The target is ribosomal RNA small subunit methyltransferase G from Candidatus Dependentiae, possibly a single domain of it.

Target sequence: MEKEIKNQILWDNFAKRNLLSSEQIDQFKKYYNLLIEHNKLYNITAITDLESIINDHFEDSLALSKAVDLNNKVIVDVGSGGGFPGIPLKIRDNSLKVILIEVILKKVNFLETVIEELNLDNIETCNLDWRTFLRTPQEPLENKVDYFCARASLHTDELLRVFKPSSFYKNSSIVYWASKNWIPTKEEKELIYKTYSYQNDNKQRQLIFFKSKI

Starting binder sequence: SEDADLDAAIAQMRVRIENVQRRIRRVASGVGSTLSAAQRADAVRRLQSQAGELVRYLQYLQARRAARQ

Co-folded model of the target and the binder:
């Protein structure tokens, strides 16, 4: 009883902060339930309580929607895992095209289950690693991806090592979700063209935007 | 090489098509799903359309590869 009221307040506040419709909140609730159910079998995420998932996964994922206009954009979620940030961003802005890159097949199957159960369209999984995705032309994505999103997946050195001007995605940016304590190398600093600082509950976070090397 | 790039693209396109076909079978079966039969039928139609687009692109890549012989 008291926990149900607390949970409803958490959902209501999350919806209010992000201007979510009732349909979008229902999608996030279904997503939460799928995460908890499948995490018992596949250990998809380390955190499972509702408040932490809302604050540390859902809200944190949505930071990109506050930093840039995502209307009709194309994003690729590199090492998507449980679908963060790709699925929260897609729920928030149905106009997005999303590709979820994940090398672990059981996590790909989970992501596909979420896509199907939430009835999301214009979103797909890609069972490839980062290097392979960049070197293989993807119909019709060449030169059309706006942001490659990396959150709790690959470190910046691996992300940037293969992200060259001659790639099929030369006009794309990498967006890296970082803590306040993250420090770029000298070479990485030269590629940063934007940062966006934000706070989730008591945690200081930032988005780091990298351009391709020219 | 451009031939190696085309061969890799063809192989990856086949994997994407196979993945979509697997998703079609899973959605059509309805096992473990909260979606209605009508919702599943609609999802299958969207996946079938996606598979058709991928097959057309695969055919395009195969034609480009053949033209380089």
């Amino acid at each position: 009883m008291e926990k149900e009221i607390k949970n409803q307040i958490l959902w209501d506040n999350f919806a209010k902060r992000n201007l979510l419709s009732s349909e979008q909140i229902d999608q996030f609730k279904k997503y939460y339930n799928l995460l908890i159910e499948h995490n018992k079998l596949y250990n998809i995420t380390a955190i499972t309580d509702l408040e932490s998932i809302i604050n540390d996964h859902f809200e944190d994922s949505l930071a990109l929607s506050k930093a840039v206009d995502l209307n009709n954009k194309v994003i690729v979620d590199v090492g998507s895992g449980g679908g963060f940030p790709g699925i929260p961003l897609k729920i928030r802005d149905n106009s997005l095209k999303v590709i979820l890159i994940e090398v672990i097949l059981k996590k790909v199957n989970f992501l596909e289950t979420v896509i199907e159960e939430l009835n999301l369209d214009n979103i797909e999984t890609c069972n490839l690693d980062w290097r392979t995705f960049l070197r293989t032309p993807q119909e019709p994505l060449e030169n059309k991806v706006d942001y490659f999103c990396a959150r709790a997946s690959l470190h910046t050195d691996e992300l940037l090592r293969v992200f060259k001007p001659s790639s099929f995605y030369k006009n794309s940016s990498i967006v890296y979700w970082a803590s306040k304590n993250w420090i770029p190398t000298k070479e990485e600093k030269e590629l940063i063209y934007k940062t966006y600082s934000y706070q989730n509950d008591n945690k200081q976070r930032q988005l780091i935007f990298f351009k391709s090397k020219i | 090489s451009e031939d190696a790039d085309l061969d890799a693209a063809i192989a990856q396109m086949r994997v994407r098509i196979e993945n979509v076909q697997r998703r079609i079978r899973r959605v059509a079966s309805g096992v473990g799903s909260t979606l209605s039969a009508a919702q599943r039928a609609d999802a299958v139609r969207r996946l079938q359309s996606q598979a058709g687009e991928l097959v057309r692109y695969l055919q395009y890549l195969q034609a480009r590869r053949a033209a380089r012989q």

All structures and binding effects here are model predictions, and experiments might show otherwise.

## Trial 1: N19S + L54K

With N19S + L54K, the modelled interaction gets stronger. In binder helix 1, N19 only grazes target N127, whereas the smaller serine hydrogen-bonds to target E112 and T125. In helix 2, K54 replaces a leucine that scarcely meets the target and forms a salt bridge with target E124. Either polar contact could explain the gain, and this becomes the working design.

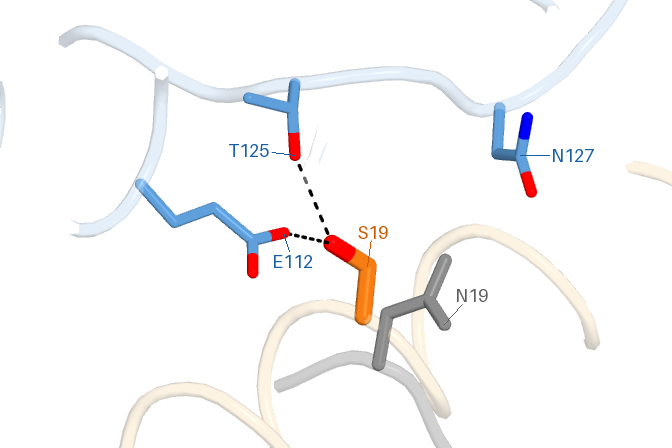
N19S, with the old side chain in gray, the new one in orange and target E112, T125 and N127 in blue. Each close-up shows one of several predicted models, with close polar atoms joined by dashes; some don't hold up in repeat predictions, and the text doesn't count them.

## Trial 2: R26L + R46K

The R26L + R46K variant is predicted to bind much more weakly and is dropped. In the working design, binder R26 forms salt bridges with target E112 and E116, while R46 engages target N119 and D121. Leucine has no charge and lysine offers fewer hydrogen bonds, but the variant cannot be placed reliably enough to show which change matters.

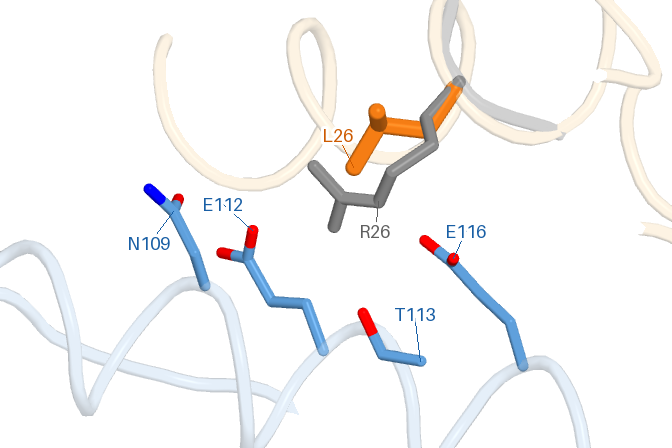
R26L overlaid on the earlier pose, with target N109, E112, T113 and E116.

## Trial 3: R16T + V27E

R16T + V27E makes the modelled interaction far weaker and is not kept. Binder R16 reaches target E124, C126 and Q138, and V27 rests against target E116. Threonine probably falls short of those partners, and glutamate would bring like charges together. Both explanations are tentative, as no dependable pose emerges.

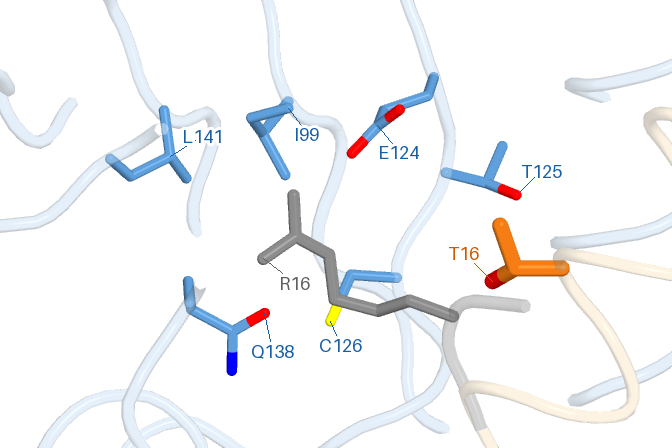
R16T with target I99, E124, T125, C126, Q138 and L141.

## Trial 4: A4E + S49R

Predicted binding is essentially unchanged by A4E + S49R. Neither binder position, one in each helix, makes a lasting target contact before or after. Binder S19 and R22 lose their polar links to target E112 at no evident cost. The working design stays as it is.

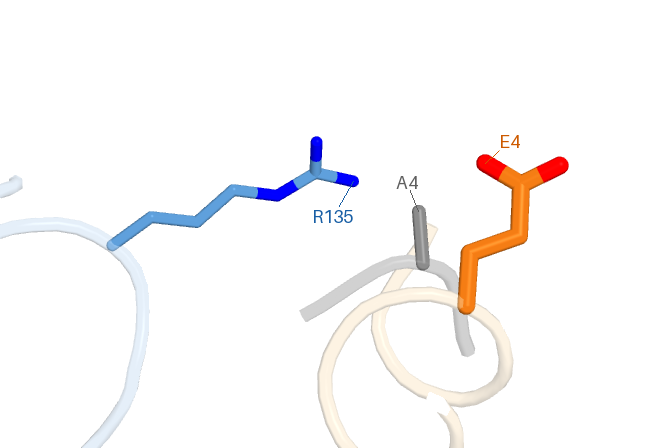
A4E with target R135.

## Trial 5: S19N + T34K

The modelled interaction weakens with S19N + T34K, so both are discarded. Restoring asparagine removes binder S19's hydrogen bonds to target E112 and T125. In the binder's loop, T34 hydrogen-bonds to target K30 and E117, while lysine retains only the backbone bond to E117. Small hydroxyl side chains seem to suit both sites.

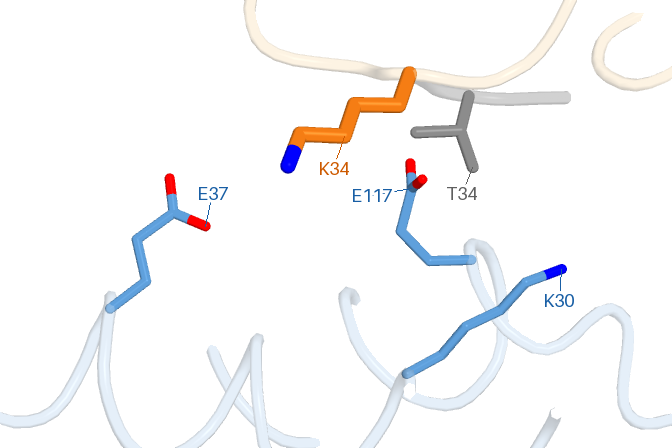
T34K with target K30, E37 and E117.

## Trial 6: S33Y + T34K

S33Y + T34K is predicted to bind more weakly and is set aside. Binder Y33 lies against target T113 and E116, giving up serine's hydrogen bond to E117. K34 finds a salt bridge with target E37 but loses threonine's side-chain bonds. Polar links from binder S19, R22 and R26 also go, suggesting that the bulkier loop disturbs helix 1.

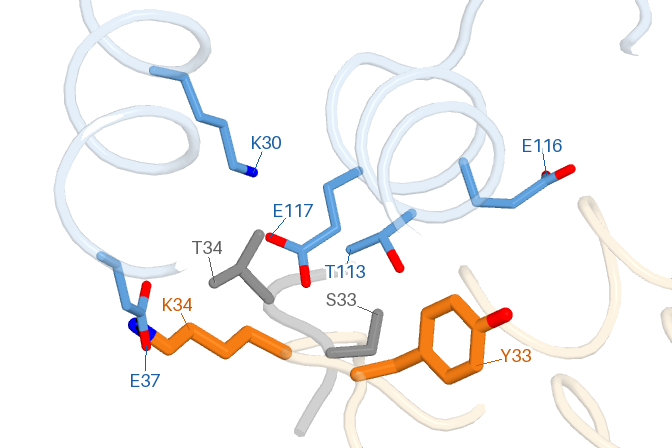
T34K and S33Y with target K30, E37, T113, E116 and E117.

## Trial 7: A4E + A11L

A4E + A11L strengthens the modelled interaction. Binder L11 reaches target L128, making a hydrophobic contact that alanine lacks, and nearby V15 settles against target N127. E4 again has no steady partner, so the leucine is the likelier contributor, though it is not tested alone. Both substitutions enter the working design.

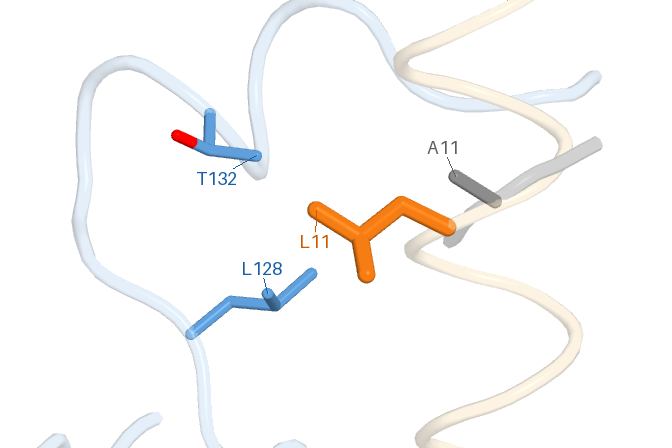
A11L with target L128 and T132.

## Trial 8: S19R + Q39E + Y57Q

With S19R + Q39E + Y57Q, the binder is predicted to bind far more weakly. It adopts a different pose, in which R19 pairs with target E124 and E39, in helix 2, with target R131. Serine's hydrogen bonds and tyrosine's packing on target E139 are gone. The new salt bridges apparently cannot make up for the original arrangement, and none of these substitutions is kept.

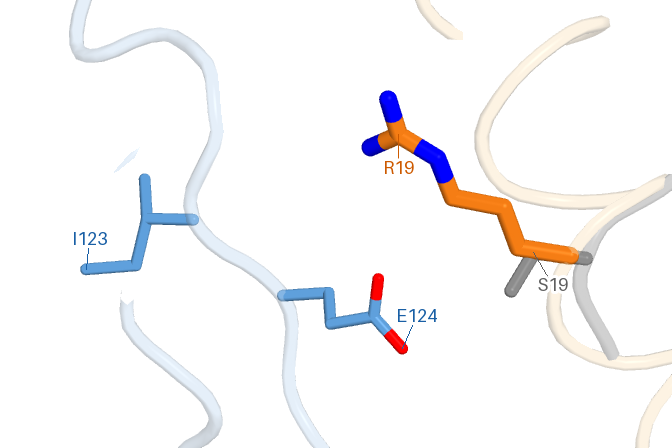
S19R with target I123 and E124, the old binder overlaid on the new pose.

## Trial 9: A8I + R23H

The A8I + R23H variant has a weaker modelled interaction and is dropped. Binder H23 still lies against target E112 and E116, but a hydrogen bond replaces arginine's salt bridge to E116, and the bond to the target I123 backbone disappears. I8 meets target R135 more loosely than alanine does, and binder L11 and Q12 leave target L128, perhaps pushed off by the branched side chain.

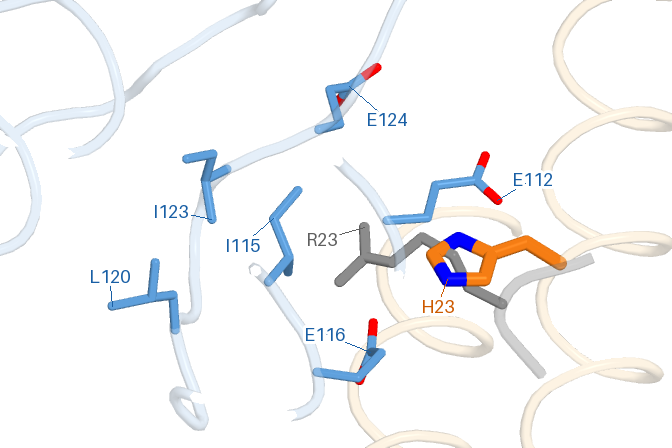
R23H with target E112, I115, E116, L120, I123 and E124.

## Trial 10: V44L + S49R

V44L + S49R is predicted to bind more tightly and is carried forward. Neither helix 2 position holds a steady target contact in either design, so contacts do not explain the gain. Leucine and arginine both favor helices more than the residues they replace, which may steady the binder.

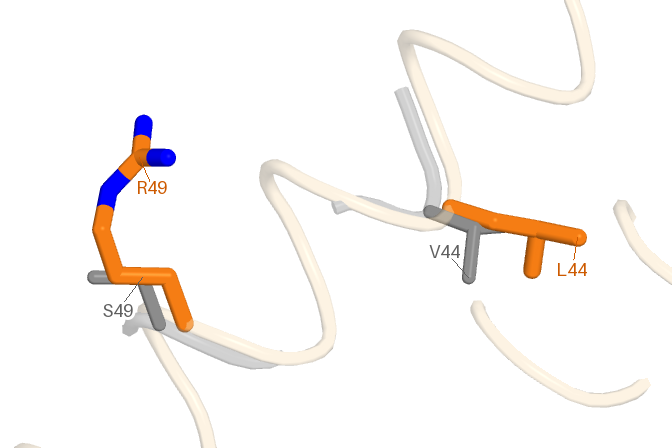
V44L and S49R, with no target residue near enough to draw.

## Trial 11: S19N + S33N

The modelled interaction becomes much weaker with S19N + S33N, and the working design stands. Binder N19 bonds to the backbone of target T125 but misses E112. N33 loses serine's hydrogen bond to target E117, and neighboring T34 loses its bond to target K30. The result again points toward serine at position 19, although the loop change may share the cost.

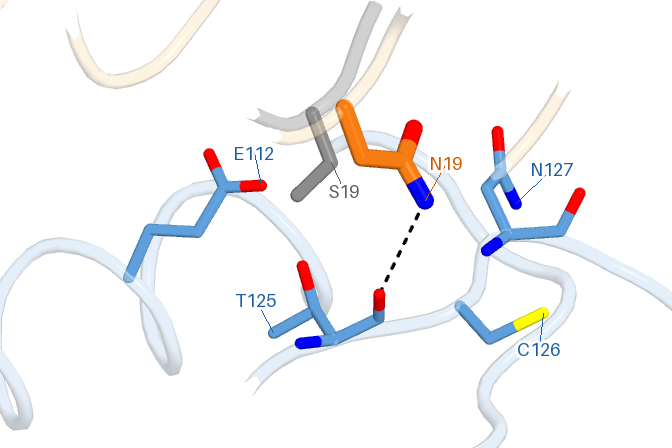
S19N with target E112, T125, C126 and N127.

## Trial 12: A37P + Y57V + L61R

With A37P + Y57V + L61R, the modelled interaction gets stronger. Binder L61 has no regular partner, whereas R61 forms salt bridges with E139 and E142 in an acidic target loop, and binder R64 also engages E139. This charge pairing plausibly outweighs the loss of Y57's packing on target P140 and S33's bond to target E117. P37, at the start of helix 2, makes no steady contact. All three substitutions join the working design.

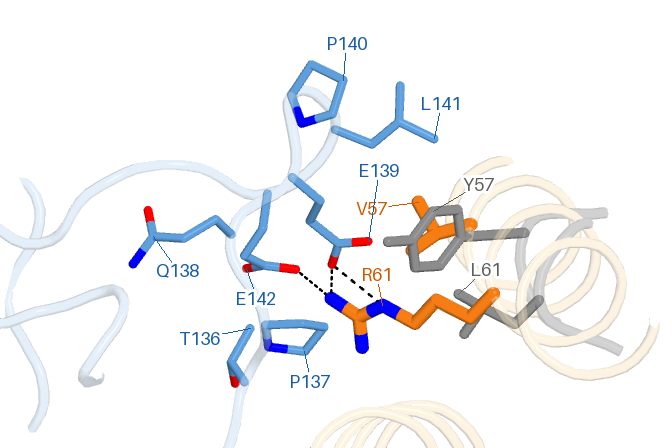
L61R and Y57V with the target stretch from T136 to E142.

## Trial 13: R46M + Q50W

R46M + Q50W is predicted to bind much more weakly and is discarded. Binder R46 and Q50 both make polar contacts with target D121, and R46 also bonds to N119. Their more hydrophobic replacements sit elsewhere in a changed pose, M46 against target V103 and N127, and W50 against L105, V108, E112 and N127. The polar pair probably helps hold helix 2 in place.

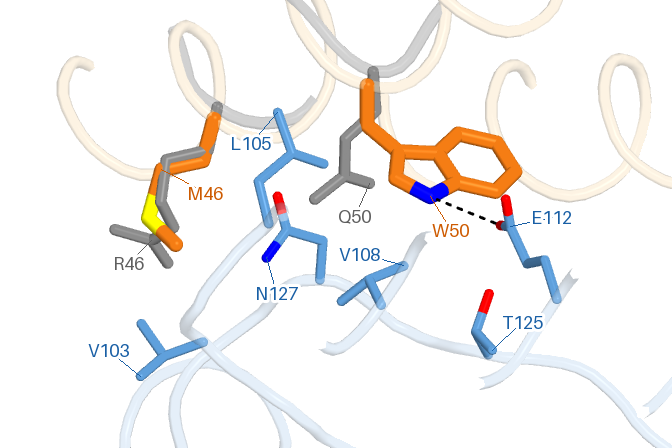
Q50W and R46M with target V103, L105, V108, E112, T125 and N127, the old binder overlaid on the new pose.

## Trial 14: S1P + L6M

S1P + L6M leaves predicted binding about where it was and is not adopted. Before and after, binder position 1 merely brushes target R135, and position 6 target P137. Such marginal contacts appear to leave side-chain identity little to affect.

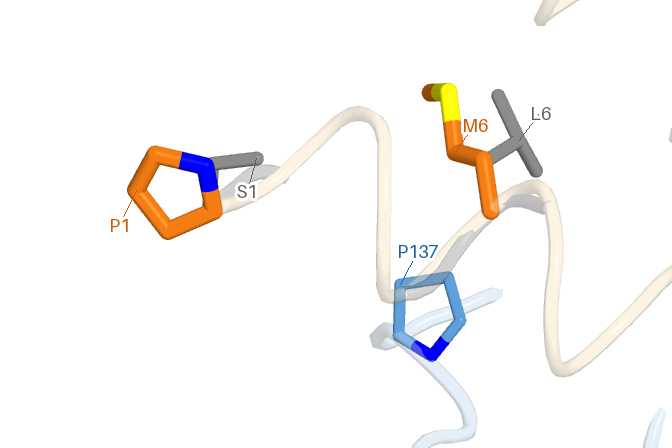
L6M and S1P with target P137.

## Trial 15: R16A + V57I

The modelled interaction gets weaker with R16A + V57I, so neither is kept. Alanine removes binder R16's salt bridges to target E124 and E142 and its packing on C126. Binder R61 also loses its bridge to target E139. Neither valine nor isoleucine at position 57 has a steady contact, making the missing arginine the more plausible cause.

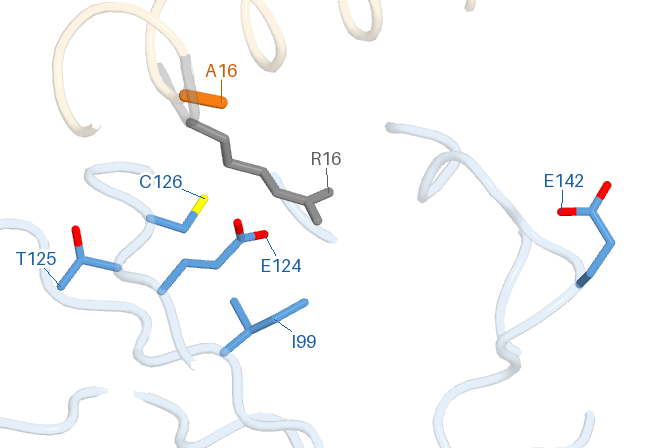
R16A with target I99, E124, T125, C126 and E142.

## Trial 16: Q12V + R46K + R61S

The Q12V + R46K + R61S variant is predicted to bind far more weakly and is dropped. Binder V12 still touches target L128 but cannot reproduce glutamine's hydrogen bonds to target T136 and the F133 backbone. K46 keeps the salt bridge to target D121 without the bond to N119, and S61 loses the acidic loop altogether. The separate costs cannot be told apart.

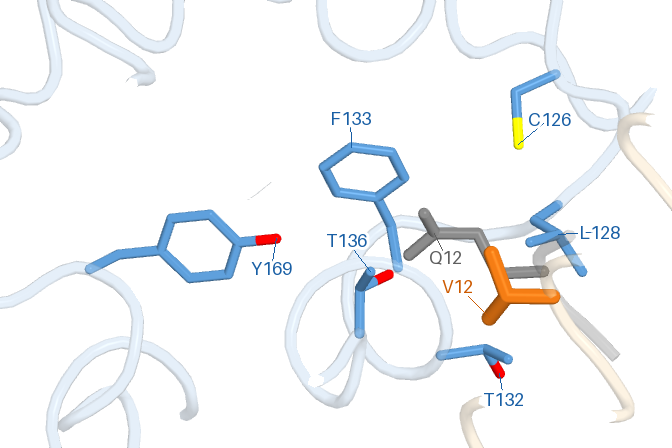
Q12V with target C126, L128, T132, F133, T136 and Y169.

## Trial 17: D5E + R26Q

D5E + R26Q greatly weakens the modelled interaction and is not retained. Despite keeping its charge, binder E5 rests on target P137 instead of pairing with R135 as aspartate does. Neutral Q26 only skims target T113, abandoning the bridges to E112 and E116. Together with trial 2, this suggests a need for positive charge at position 26, though neither trial isolates it.

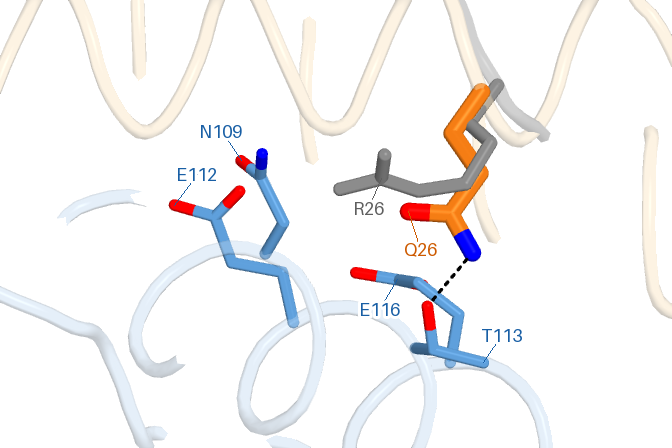
R26Q with target N109, E112, T113 and E116.

## What the predictions favor

The best design comes from trial 12 and carries A4E + A11L + N19S + A37P + V44L + S49R + L54K + Y57V + L61R. It is predicted to bind much more tightly than the starting binder, with a confidently modelled interface.

Final binder sequence: SEDEDLDAAILQMRVRIESVQRRIRRVASGVGSTLSPAQRADALRRLQRQAGEKVRVLQYRQARRAARQ

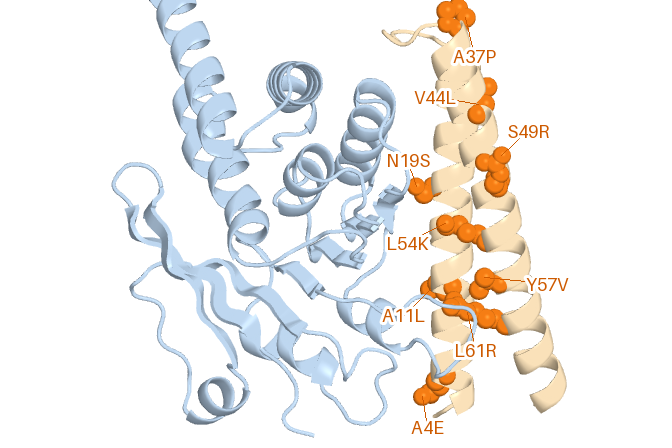
The final complex, with the target in pale blue, the binder in pale orange and side chains that differ from the start as orange spheres.

The predictions favor long, positively charged side chains facing this largely acidic surface. Binder R22, R23 and R26 meet target E112 and E116, R16 and K54 meet E124, R46 meets D121, and R61 and R64 meet the loop bearing E139 and E142. The charges reverse near the binder's N-terminus, where E4 and D5 pair with target R135 in the final model.

Between these charges, the models favor leucine at binder position 11 against target L128, and a small alanine at 8. Hydrogen bonds come from glutamine at 12 and 50 and from small hydroxyl side chains at 19 and 34.

Because substitutions are tested in groups, these preferences are inferences. The predictions argue against neutralizing the interface arginines, enlarging positions 19, 33 and 34, or making 46 and 50 hydrophobic. They also give little support to new contacts that come at the price of the established pose.